User: I want to learn what makes an antibody Fv better against one target, a DUF559 domain-containing protein from Bifidobacterium. These are the sequences, numbered sequentially along each chain.
Target: MSNLTPYAQQLRKNMTREERKLWFGFFRSLPLTINRQKVIGPYIVDFYCAKARLVIELDGSQHYQIPGKRSDSRRDAFLRNQSMEVARYPNNEVNHHFEAVCADIARRIHDRAKRFS
Starting antibody, heavy then light chain: VH: DVQLQESGPSLVKPSQTLSLTCSVTGDSLSIFLWSWIRKFPGNRLEYMGFVDDLSYRTYNPSLKSRISITRDTSKNQYYLDLNSVTTEDTATYYCANLIQGYWGQGTLVTVSA VL: DIVLTQSPATLSVTPGNSVSLSCRASQSVDYSLHWYQQKSHESPRLLIKYAFIVRSGIPSRFSGSGSGTDFTLSINSVETEDFGMYFCQQSNDGLATFGGGTKLEIK

Backbone model:
Amino acid sequence: MSNLTPYAQQLRKNMTREERKLWFGFFRSLPLTINRQKVIGPYIVDFYCAKARLVIELDGSQHYQIPGKRSDSRRDAFLRNQSMEVARYPNNEVNHHFEAVCADIARRIHDRAKRFS
Amino acid sequence: DVQLQESGPSLVKPSQTLSLTCSVTGDSLSIFLWSWIRKFPGNRLEYMGFVDDLSYRTYNPSLKSRISITRDTSKNQYYLDLNSVTTEDTATYYCANLIQGYWGQGTLVTVSA
Amino acid sequence: DIVLTQSPATLSVTPGNSVSLSCRASQSVDYSLHWYQQKSHESPRLLIKYAFIVRSGIPSRFSGSGSGTDFTLSINSVETEDFGMYFCQQSNDGLATFGGGTKLEIK
């Protein structure tokens, strides 16, 4: 297994426009912890809320050359086996329907945080 | 931290254009959408519209033919133009980001002959 | 248009007692309902986003609940600094709208 930590650090330093919008425009203001570019097993996920066991992924910002970022059939199965939900949002929705994306994430956090308390 | 501040005239004559500026200081890179809201006498709040960081705009249909919201990224400023004002446009005008809950102090604009 | 109806219009309370403020939407807004406080001569202050997320720095006596069309802002043990106007705001689609407000005043 490759050490993914250096790649995750690089991704945090070089966020995409949509990642920056969601991080600075929504996640950073929440009263709970959201991790950026979180290493989970052999994968690096865009955002992770541990309290809700919720992975948030932005489609269209894939970095196929970076270890841990590749989408494959085993990624979703691995995350599901960790009792994690994956919520995926196209970059177009982040750019043009930002409030709706934030509301859907908030709803998922609300519903799931009760299960794990 | 982010500060929003409105500036512009406090008195405008009917039929003129009301022009206001919102200046953003502090952590301006965390702001991706800029809205204008007004509060009428009697505490009624009305959302006027927004411009975002990709220059998409949405305007309240009741104002659509009269309103323009624009930006100057080099000055970190955002503008409201409201054409053909009447005394019914007398209100306190706020610039805001409703997603993050940032509001300016507000500026009272009176429309009077 | 999504109309937000707030009740009561005025709520008189003795400090130390608890209150609940109601906001009803004319159609479902799911969780896209937000609460603001506005004191005299001040700008609105965001208290609660998305029905239940209390903003950082807001006292823990404030809480929110509801989804769809019926929403409640609760204030446990009201303090003197809590008096003022309270507005709900929806952002479900397109144009944001605001409720008419509830005035919270000392009994």
How does the starting design sit?

Reply: Both chains share the work, in the computed complex. The target offers helices rich in basic residues, plus a short loop around F26, L30 and P31. On the heavy chain, H:D27 and H:S30 in CDR-H1 meet target R28 and F24, while H:F32 lies against R20 and K21. In CDR-H2, H:D53 forms salt bridges with R17 and K21, H:L54 rests on R17 and N95, and H:Y56 covers H96. In CDR-H3, H:I99 contacts F98 and E99, and H:Q100 hydrogen-bonds to the backbone of F24.

On the light chain, L:Y31 in CDR-L1 meets target R107 and H110. In CDR-L2, L:Y50 fills a pocket of F26, C102, A103 and A106 and hydrogen-bonds to E99, L:F52 covers A106 and H110, and L:I53 sits on L30 and P31. L:S91 in CDR-L3 hydrogen-bonds to E99.

Everything here is computed, not measured: structures are models, and each change in binding is read from how a structure prediction model scores that variant's interface.

User: Take H:S30->T with H:Y56->W. What verdict would you give this pair for binding the target?

Reply: H:S30 touches target F24, and H:Y56 touches H96. Neutral; predicted binding is flat, so the starting design remains the best design so far. H:T30 still meets F24 and H:W56 still covers H96. Salt bridges from H:D27 to R28 and from H:D53 to K21 disappear, apparently at no net cost. Each replacement keeps the character of the old side chain, small and polar or large and aromatic, which probably explains the tie.

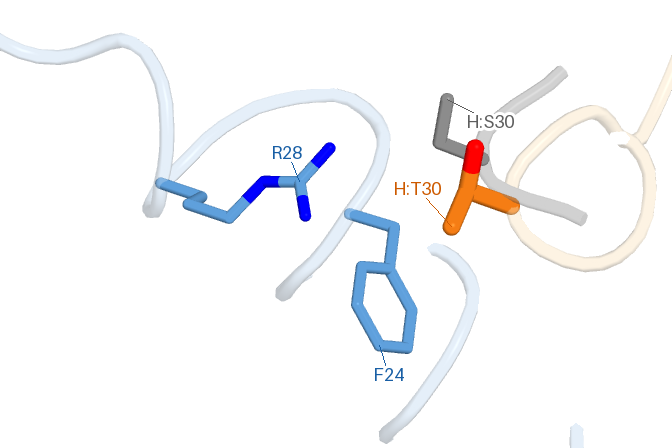
H:S30->T beside target F24 and R28, with the old side chain gray, the new one orange and the target's residues blue. Only one of the repeated predictions is pictured each time, with dashes for its possible hydrogen bonds; some don't hold up in repeat predictions, and the text doesn't count them.

User: Now H:D53->V with H:L54->A, both in CDR-H2. Would this variant be a stronger or a weaker candidate for binding the target?

Reply: H:D53 holds salt bridges with target R17 and K21, and its neighbour H:L54 lies on R17 and N95. Weaker, it seems, and by a wide margin in the prediction; the starting design stays in front. The model can't place the variant with confidence, so its new contacts can't be read. Valine has no charge to offer the basic residues and alanine offers little surface, a likely reason, though the pair doesn't show which loss matters more.

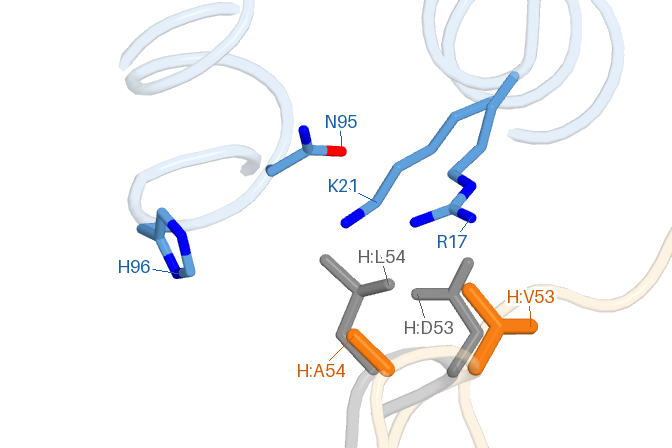
H:D53->V and H:L54->A near target R17, K21, N95 and H96.

User: H:D27->T and H:F32->S, in CDR-H1: keep or toss, binding-wise?

Reply: H:D27 pairs with target R28, and H:F32 covers R20 and K21. Toss; binding is predicted to worsen, and the starting design still leads. H:T27 has no lasting contact with the target, and H:S32 only grazes K21, G25 and F98. H:I31 now reaches F24 and H:D53 rests on K21, but L:S91 loses its hydrogen bond to E99. Serine is probably too small to replace the phenylalanine's cover, although the threonine came along and may share the blame.

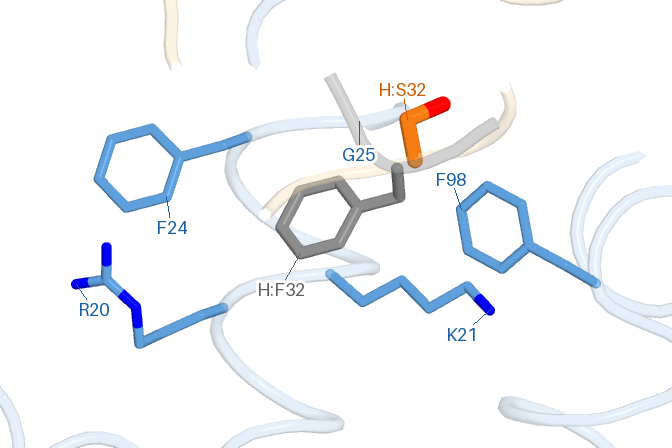
H:F32->S near target R20, K21, F24, G25 and F98.

User: On the light chain, L:Y50->D and L:F52->Y change CDR-L2. With both, does the binder bind the target more or less avidly?

Reply: L:Y50 sits among target F26, C102, A103 and A106 and hydrogen-bonds to E99; L:F52 lies on A106 and H110. Less avidly, it seems, with a large predicted drop, so the pair isn't carried forward. No trustworthy placement comes out of the model, and new contacts stay unknown. An aspartate would bring negative charge towards target E99 and give up an aromatic ring, a plausible cause, but the replacements aren't separated.

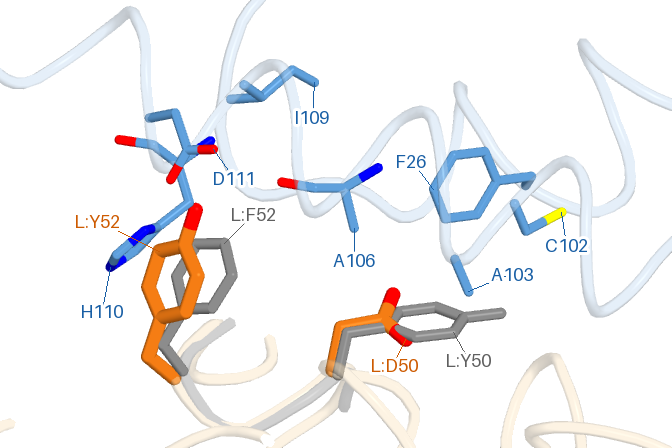
L:Y50->D and L:F52->Y laid onto the earlier design's pose, near target F26, C102, A103, A106, I109, H110 and D111.

User: Consider H:I99->E in CDR-H3 with L:I53->L in CDR-L2. Does this pair reduce the binder's affinity for the target?

Reply: H:I99 contacts target F98 and E99, and L:I53 contacts L30 and P31. No, affinity is predicted to increase, and this variant becomes the best design so far. L:L53 now reaches F26, L30 and A106, and L:S56 gains a hydrogen bond to the backbone of L30. Oddly, H:E99 sits close to target E99, a like charge. H:D53 also loses its salt bridge with K21, and H:L54 its contact with N95. The leucine's wider contact may help, but the contacts don't settle how the gain divides.

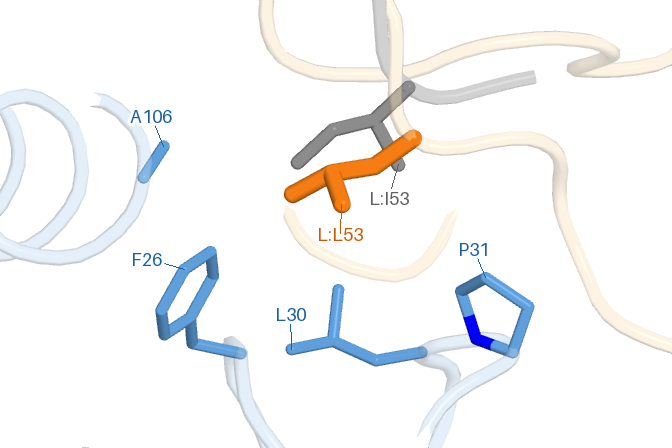
L:I53->L near target F26, L30, P31 and A106.

User: From there, H:S30->Y with H:L54->Y. What verdict would you give them for binding the target?

Reply: H:S30 touches target F24, and H:L54 now rests on R17 alone. Unfavourable; predicted binding goes down sharply, and the best design so far is unchanged. The model finds no reliable pose, so there are no new contacts to interpret. Two bulky tyrosines are probably more than this closely packed edge can take, though either could be the main problem.

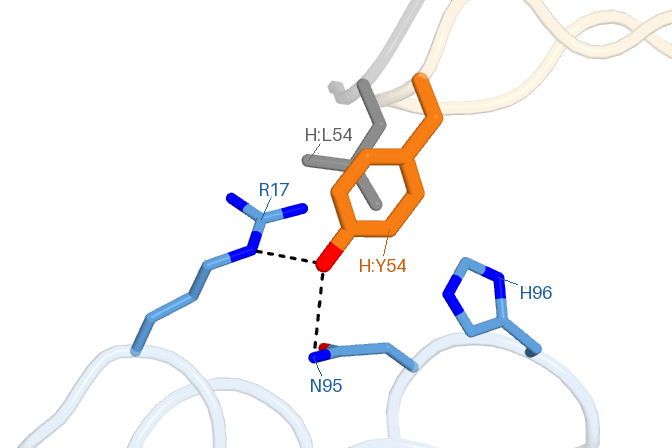
H:L54->Y near target R17, N95 and H96.

User: H:Y102->F in CDR-H3, with L:L53->I returning position 53 to isoleucine. Would this variant be a stronger or a weaker candidate for binding the target?

Reply: H:Y102 makes only slight contact with target R28, while L:L53 covers F26, L30 and A106. Weaker, it seems from the prediction, so leucine stays at L:53. H:F102 has no steady contact; L:I53 touches L30, P31 and A106 but no longer F26. L:S56 loses its hydrogen bond to the backbone of L30, while H:E99 gains F98 and H:Q100 regains the backbone of F24. Isoleucine's different shape may suit F26 less well, but H:Y102->F could contribute too.

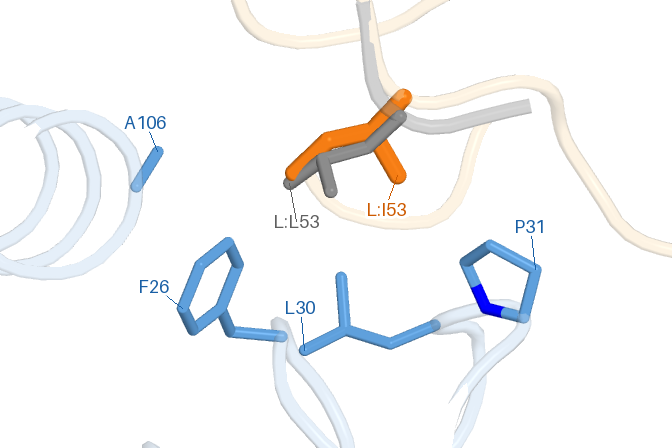
L:L53->I near target F26, L30, P31 and A106.

User: L:V54->F, alone: keep or toss, binding-wise?

Reply: L:V54, in CDR-L2, just brushes target P31. Toss; binding is predicted to worsen greatly, and the best design so far holds its place. L:F54 touches P31 no better. Around it, L:F52 loses A106 and L:S56 loses its hydrogen bond to the backbone of L30. With nothing else changed, the larger side chain is the likely cause, disturbing neighbours that were doing useful work.

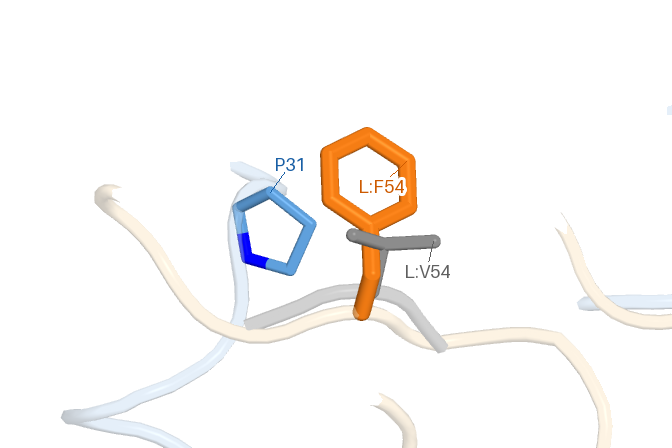
L:V54->F near target P31.

User: H:E99->K reverses a charge in CDR-H3, and L:S91->N changes CDR-L3. With both, does the binder bind the target more or less avidly?

Reply: H:E99 lies near the like-charged target E99, and L:S91 both touches that residue and hydrogen-bonds to it. Less avidly, it seems from the prediction, and neither replacement is carried forward. Yet H:K99 forms a salt bridge with target E99 and contacts G25 and F98. L:N91 still touches E99 without the hydrogen bond, while L:S32 gains one to E99 and L:K49 one to S29. The contacts look richer, so they don't explain the loss.

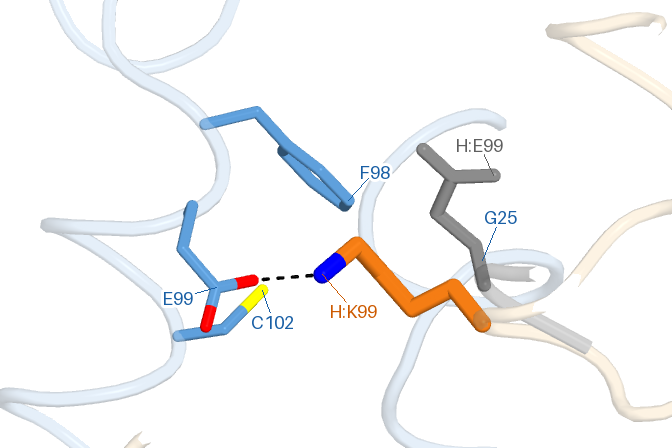
H:E99->K near target G25, F98, E99 and C102.

User: L:Y31->R, alone in CDR-L1. Does it reduce the binder's affinity for the target?

Reply: L:Y31 lies against target R107 and H110 and hydrogen-bonds to H110. Yes, affinity is predicted to decrease, and steeply, so the tyrosine stays. L:R31 touches only R107, and a new contact between H:F32 and F24 doesn't make up for it. The likely trouble is charge: arginine brings a positive side chain up to a positive target residue.

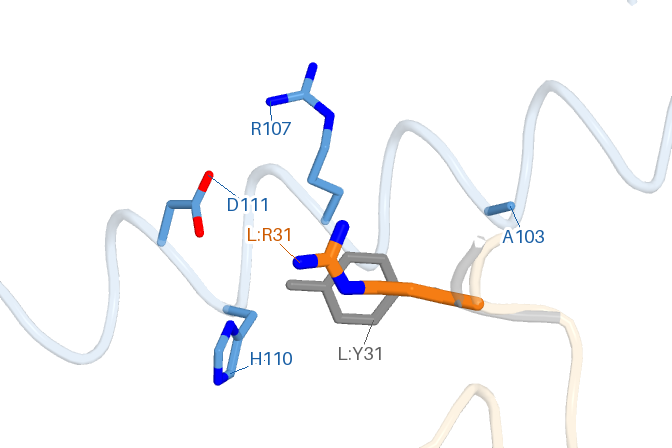
L:Y31->R near target A103, R107, H110 and D111.

User: L:A96->K in CDR-L3. What verdict would you give it for binding the target?

Reply: L:A96 has no steady contact with the target. Favourable; predicted binding goes up, and this is the new best design so far. L:K96 makes no steady contact either. Elsewhere, H:L54 regains N95, H:E99 reaches F98 and L:L53 adds P31. The replacement stands alone, so the gain belongs to it, but the contacts don't show how it works.

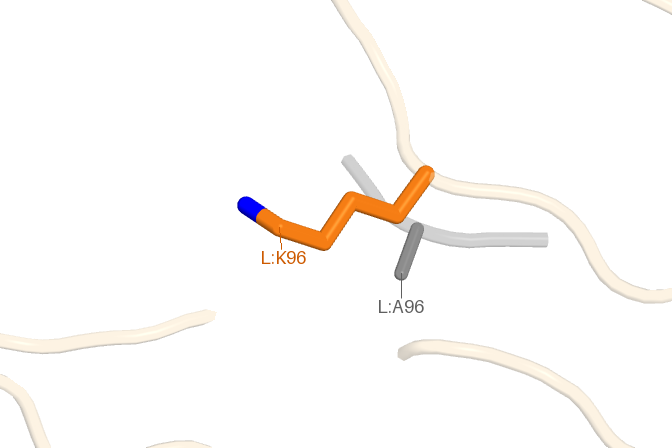
L:A96->K, with no target residue close enough to be drawn.

User: Back to CDR-L1, with L:Y31->L. Would this variant be a stronger or a weaker candidate for binding the target?

Reply: L:Y31 still holds target R107 and H110, including the hydrogen bond to H110. Neither; it seems equivalent in the prediction, and the best design so far keeps its tyrosine. L:L31 touches R107 but not H110, and L:S91 loses its packing against E99, while H:Q100 gains a hydrogen bond to the backbone of F24. An uncharged leucine probably avoids the clash of charges that arginine would bring.

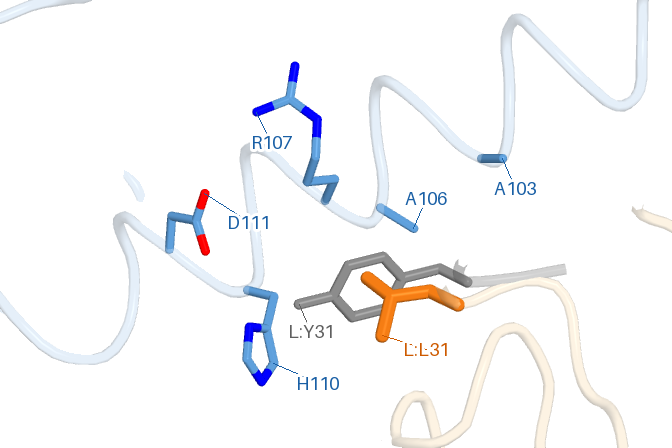
L:Y31->L near target A103, A106, R107, H110 and D111.

User: H:L29->I in CDR-H1: keep or toss, binding-wise?

Reply: H:L29 has no steady contact with the target. Toss; binding is predicted to worsen, and leucine remains. H:I29 does touch target F24, and H:I31 gains R20 and K21. But H:S30 loses F24, H:F32 trades R20 for F24, and H:Q100 loses G25. The side chain's changed shape may shift its neighbours, so an extra contact at one position doesn't guarantee a better interface.

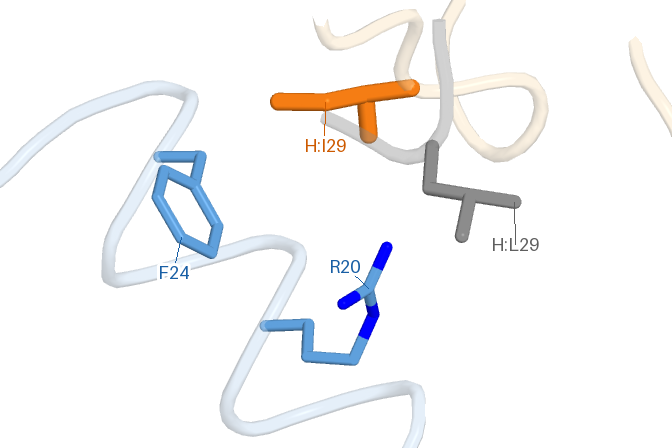
H:L29->I near target R20 and F24.

User: L:S56->Q in CDR-L2. After it, does the binder bind the target more or less avidly?

Reply: L:S56 has a backbone-to-backbone hydrogen bond with target S29, and its side chain hydrogen-bonds to the backbone of S29 and L30. Apparently neither; predicted binding looks unchanged, and the serine stays. L:Q56 keeps only the backbone-to-backbone bond. H:L54 loses N95 and L:L53 loses P31. The surviving bond needs no particular side chain, which may be why the swap is tolerated.

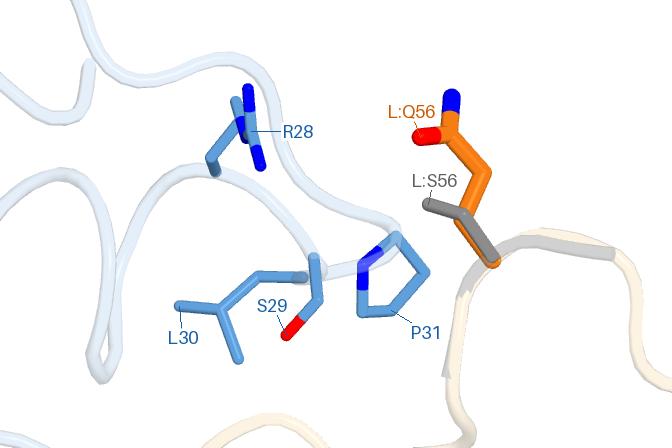
L:S56->Q near target R28, S29, L30 and P31.

User: L:R55->H in CDR-L2 with L:N92->K in CDR-L3. Does this pair reduce the binder's affinity for the target?

Reply: L:R55 only skims target S29, and L:N92 has no steady contact. No, affinity is predicted to increase, making this the best design so far. L:H55 still only skims S29, and L:K92 remains without steady contact. H:Q100 gains a hydrogen bond to R28 but loses G25; L:S56 now packs against S29 but gives up its side-chain hydrogen bonds. These shifts don't explain the gain, nor how the two replacements share it.

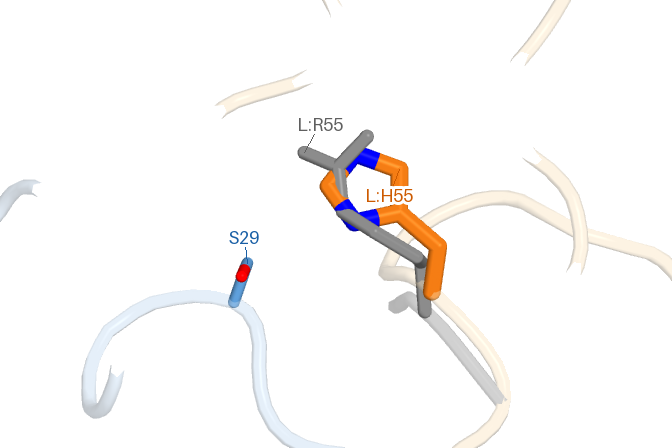
L:R55->H near target S29.

User: H:D53->S in CDR-H2 with H:Y102->W in CDR-H3. What verdict would you give them for binding the target?

Reply: H:D53 has a salt bridge with target R17, and H:Y102 lightly touches R28. Unfavourable; predicted binding falls a long way, and the pair is left out. H:S53 barely meets R17, and H:W102 has no steady contact. H:Q100 loses F24 and its bond to R28, though it finds the backbone of G25. New bonds from L:K49 to S29 and from L:K96 to E99 don't rescue the variant. Losing the negative charge opposite R17 is a likely factor, but the tryptophan isn't cleared.

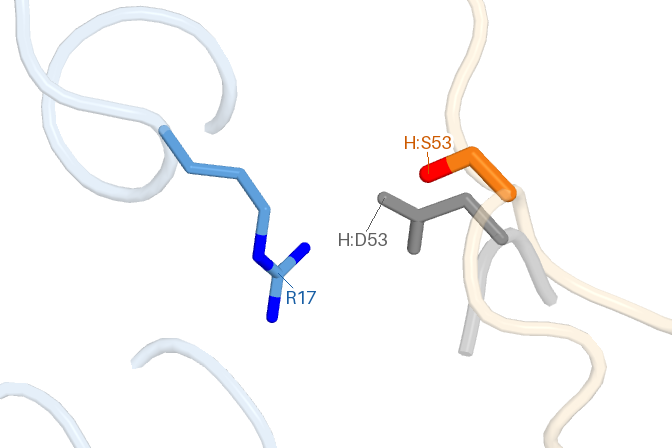
H:D53->S near target R17.

User: H:L54->D in CDR-H2, with L:K49->Y in the framework beside CDR-L2. Would this variant be a stronger or a weaker candidate for binding the target?

Reply: H:L54 packs on target R17 and N95, and L:K49 hydrogen-bonds to the backbone of G25. Weaker, it seems, with a large predicted loss, so both original residues stay. H:D54 scarcely touches R17. L:Y49 gains F26 and L30, but L:Y50 loses its hydrogen bond to E99 and H:Q100 its bond to R28. Short, charged aspartate is probably a poor stand-in for leucine's greasy surface, though the tyrosine may also do harm.

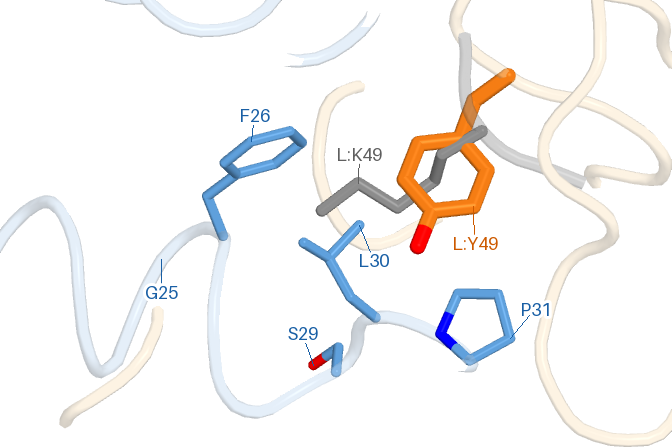
L:K49->Y near target G25, F26, S29, L30 and P31.

User: H:F32->Q in CDR-H1 and L:F52->L in CDR-L2: keep or toss, binding-wise?

Reply: H:F32 covers target R20 and K21; L:F52 covers A106, I109 and H110. Toss; binding is predicted to worsen greatly, and the best design so far stands. H:Q32 makes only faint contact with R20 and K21, and L:L52 keeps H110 alone. L:Y31 also lets go of H110, and H:Q100 loses R28. Both replacements remove an aromatic ring, a likely cause, but their shares can't be separated.

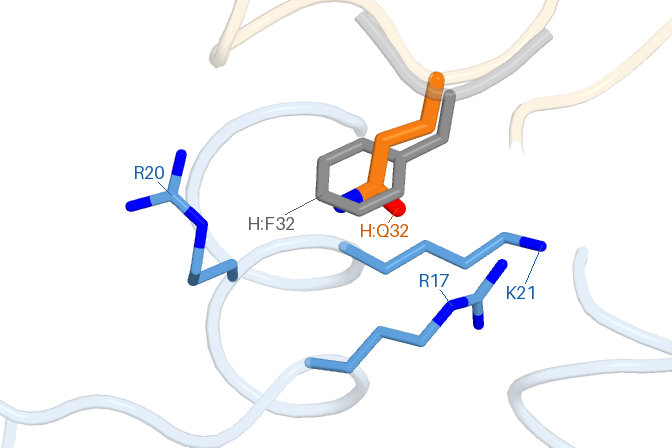
H:F32->Q near target R17, R20 and K21.

User: Which design comes out on top, and what does this target want from a binder?

Reply: The best is the variant that introduced L:R55->H and L:N92->K, built on H:I99->E, L:I53->L and L:A96->K. It is predicted to bind far better than the starting design.
Best design, heavy then light chain: VH: DVQLQESGPSLVKPSQTLSLTCSVTGDSLSIFLWSWIRKFPGNRLEYMGFVDDLSYRTYNPSLKSRISITRDTSKNQYYLDLNSVTTEDTATYYCANLEQGYWGQGTLVTVSA VL: DIVLTQSPATLSVTPGNSVSLSCRASQSVDYSLHWYQQKSHESPRLLIKYAFLVHSGIPSRFSGSGSGTDFTLSINSVETEDFGMYFCQQSKDGLKTFGGGTKLEIK

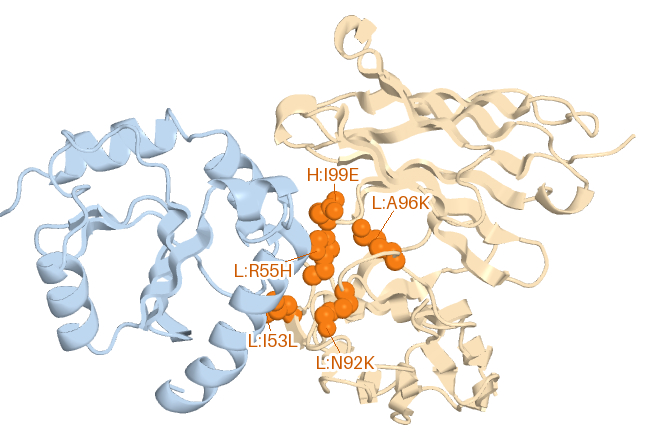
The whole final complex, with the target pale blue, the binder pale orange, and the side chains that differ from the start as orange spheres.

User: So what should a designer take away?

Reply: The predictions favor aromatic rings at H:F32, L:Y50 and L:F52, set against target R20 and K21, the F26 pocket, and the A106 to H110 helix. They favor a negative charge at H:D53 facing R17, and leucine at H:L54; alanine, tyrosine and aspartate there all came with large losses. Those trials paired replacements, so each position's share is uncertain. H:S30 accepts threonine, at least beside H:Y56->W.

At L:53, leucine looks better than isoleucine, again only in pairs. L:Y31 can become leucine, but a positive charge beside R107 is best avoided. L:V54 should stay small, since phenylalanine alone is costly. L:S56 tolerates glutamine, and H:L29 is better left alone even though it has no steady contact with the target.

Glutamate at H:99 appears in the best design and lysine there in a weaker variant, yet neither result is isolated or explained by contacts. L:A96->K helps by itself without touching the target, so positions at the rim deserve testing too. Above all, the predictions favor protecting the aromatic and leucine contacts and matching charge to the target's basic helices, rather than simply collecting more contacts.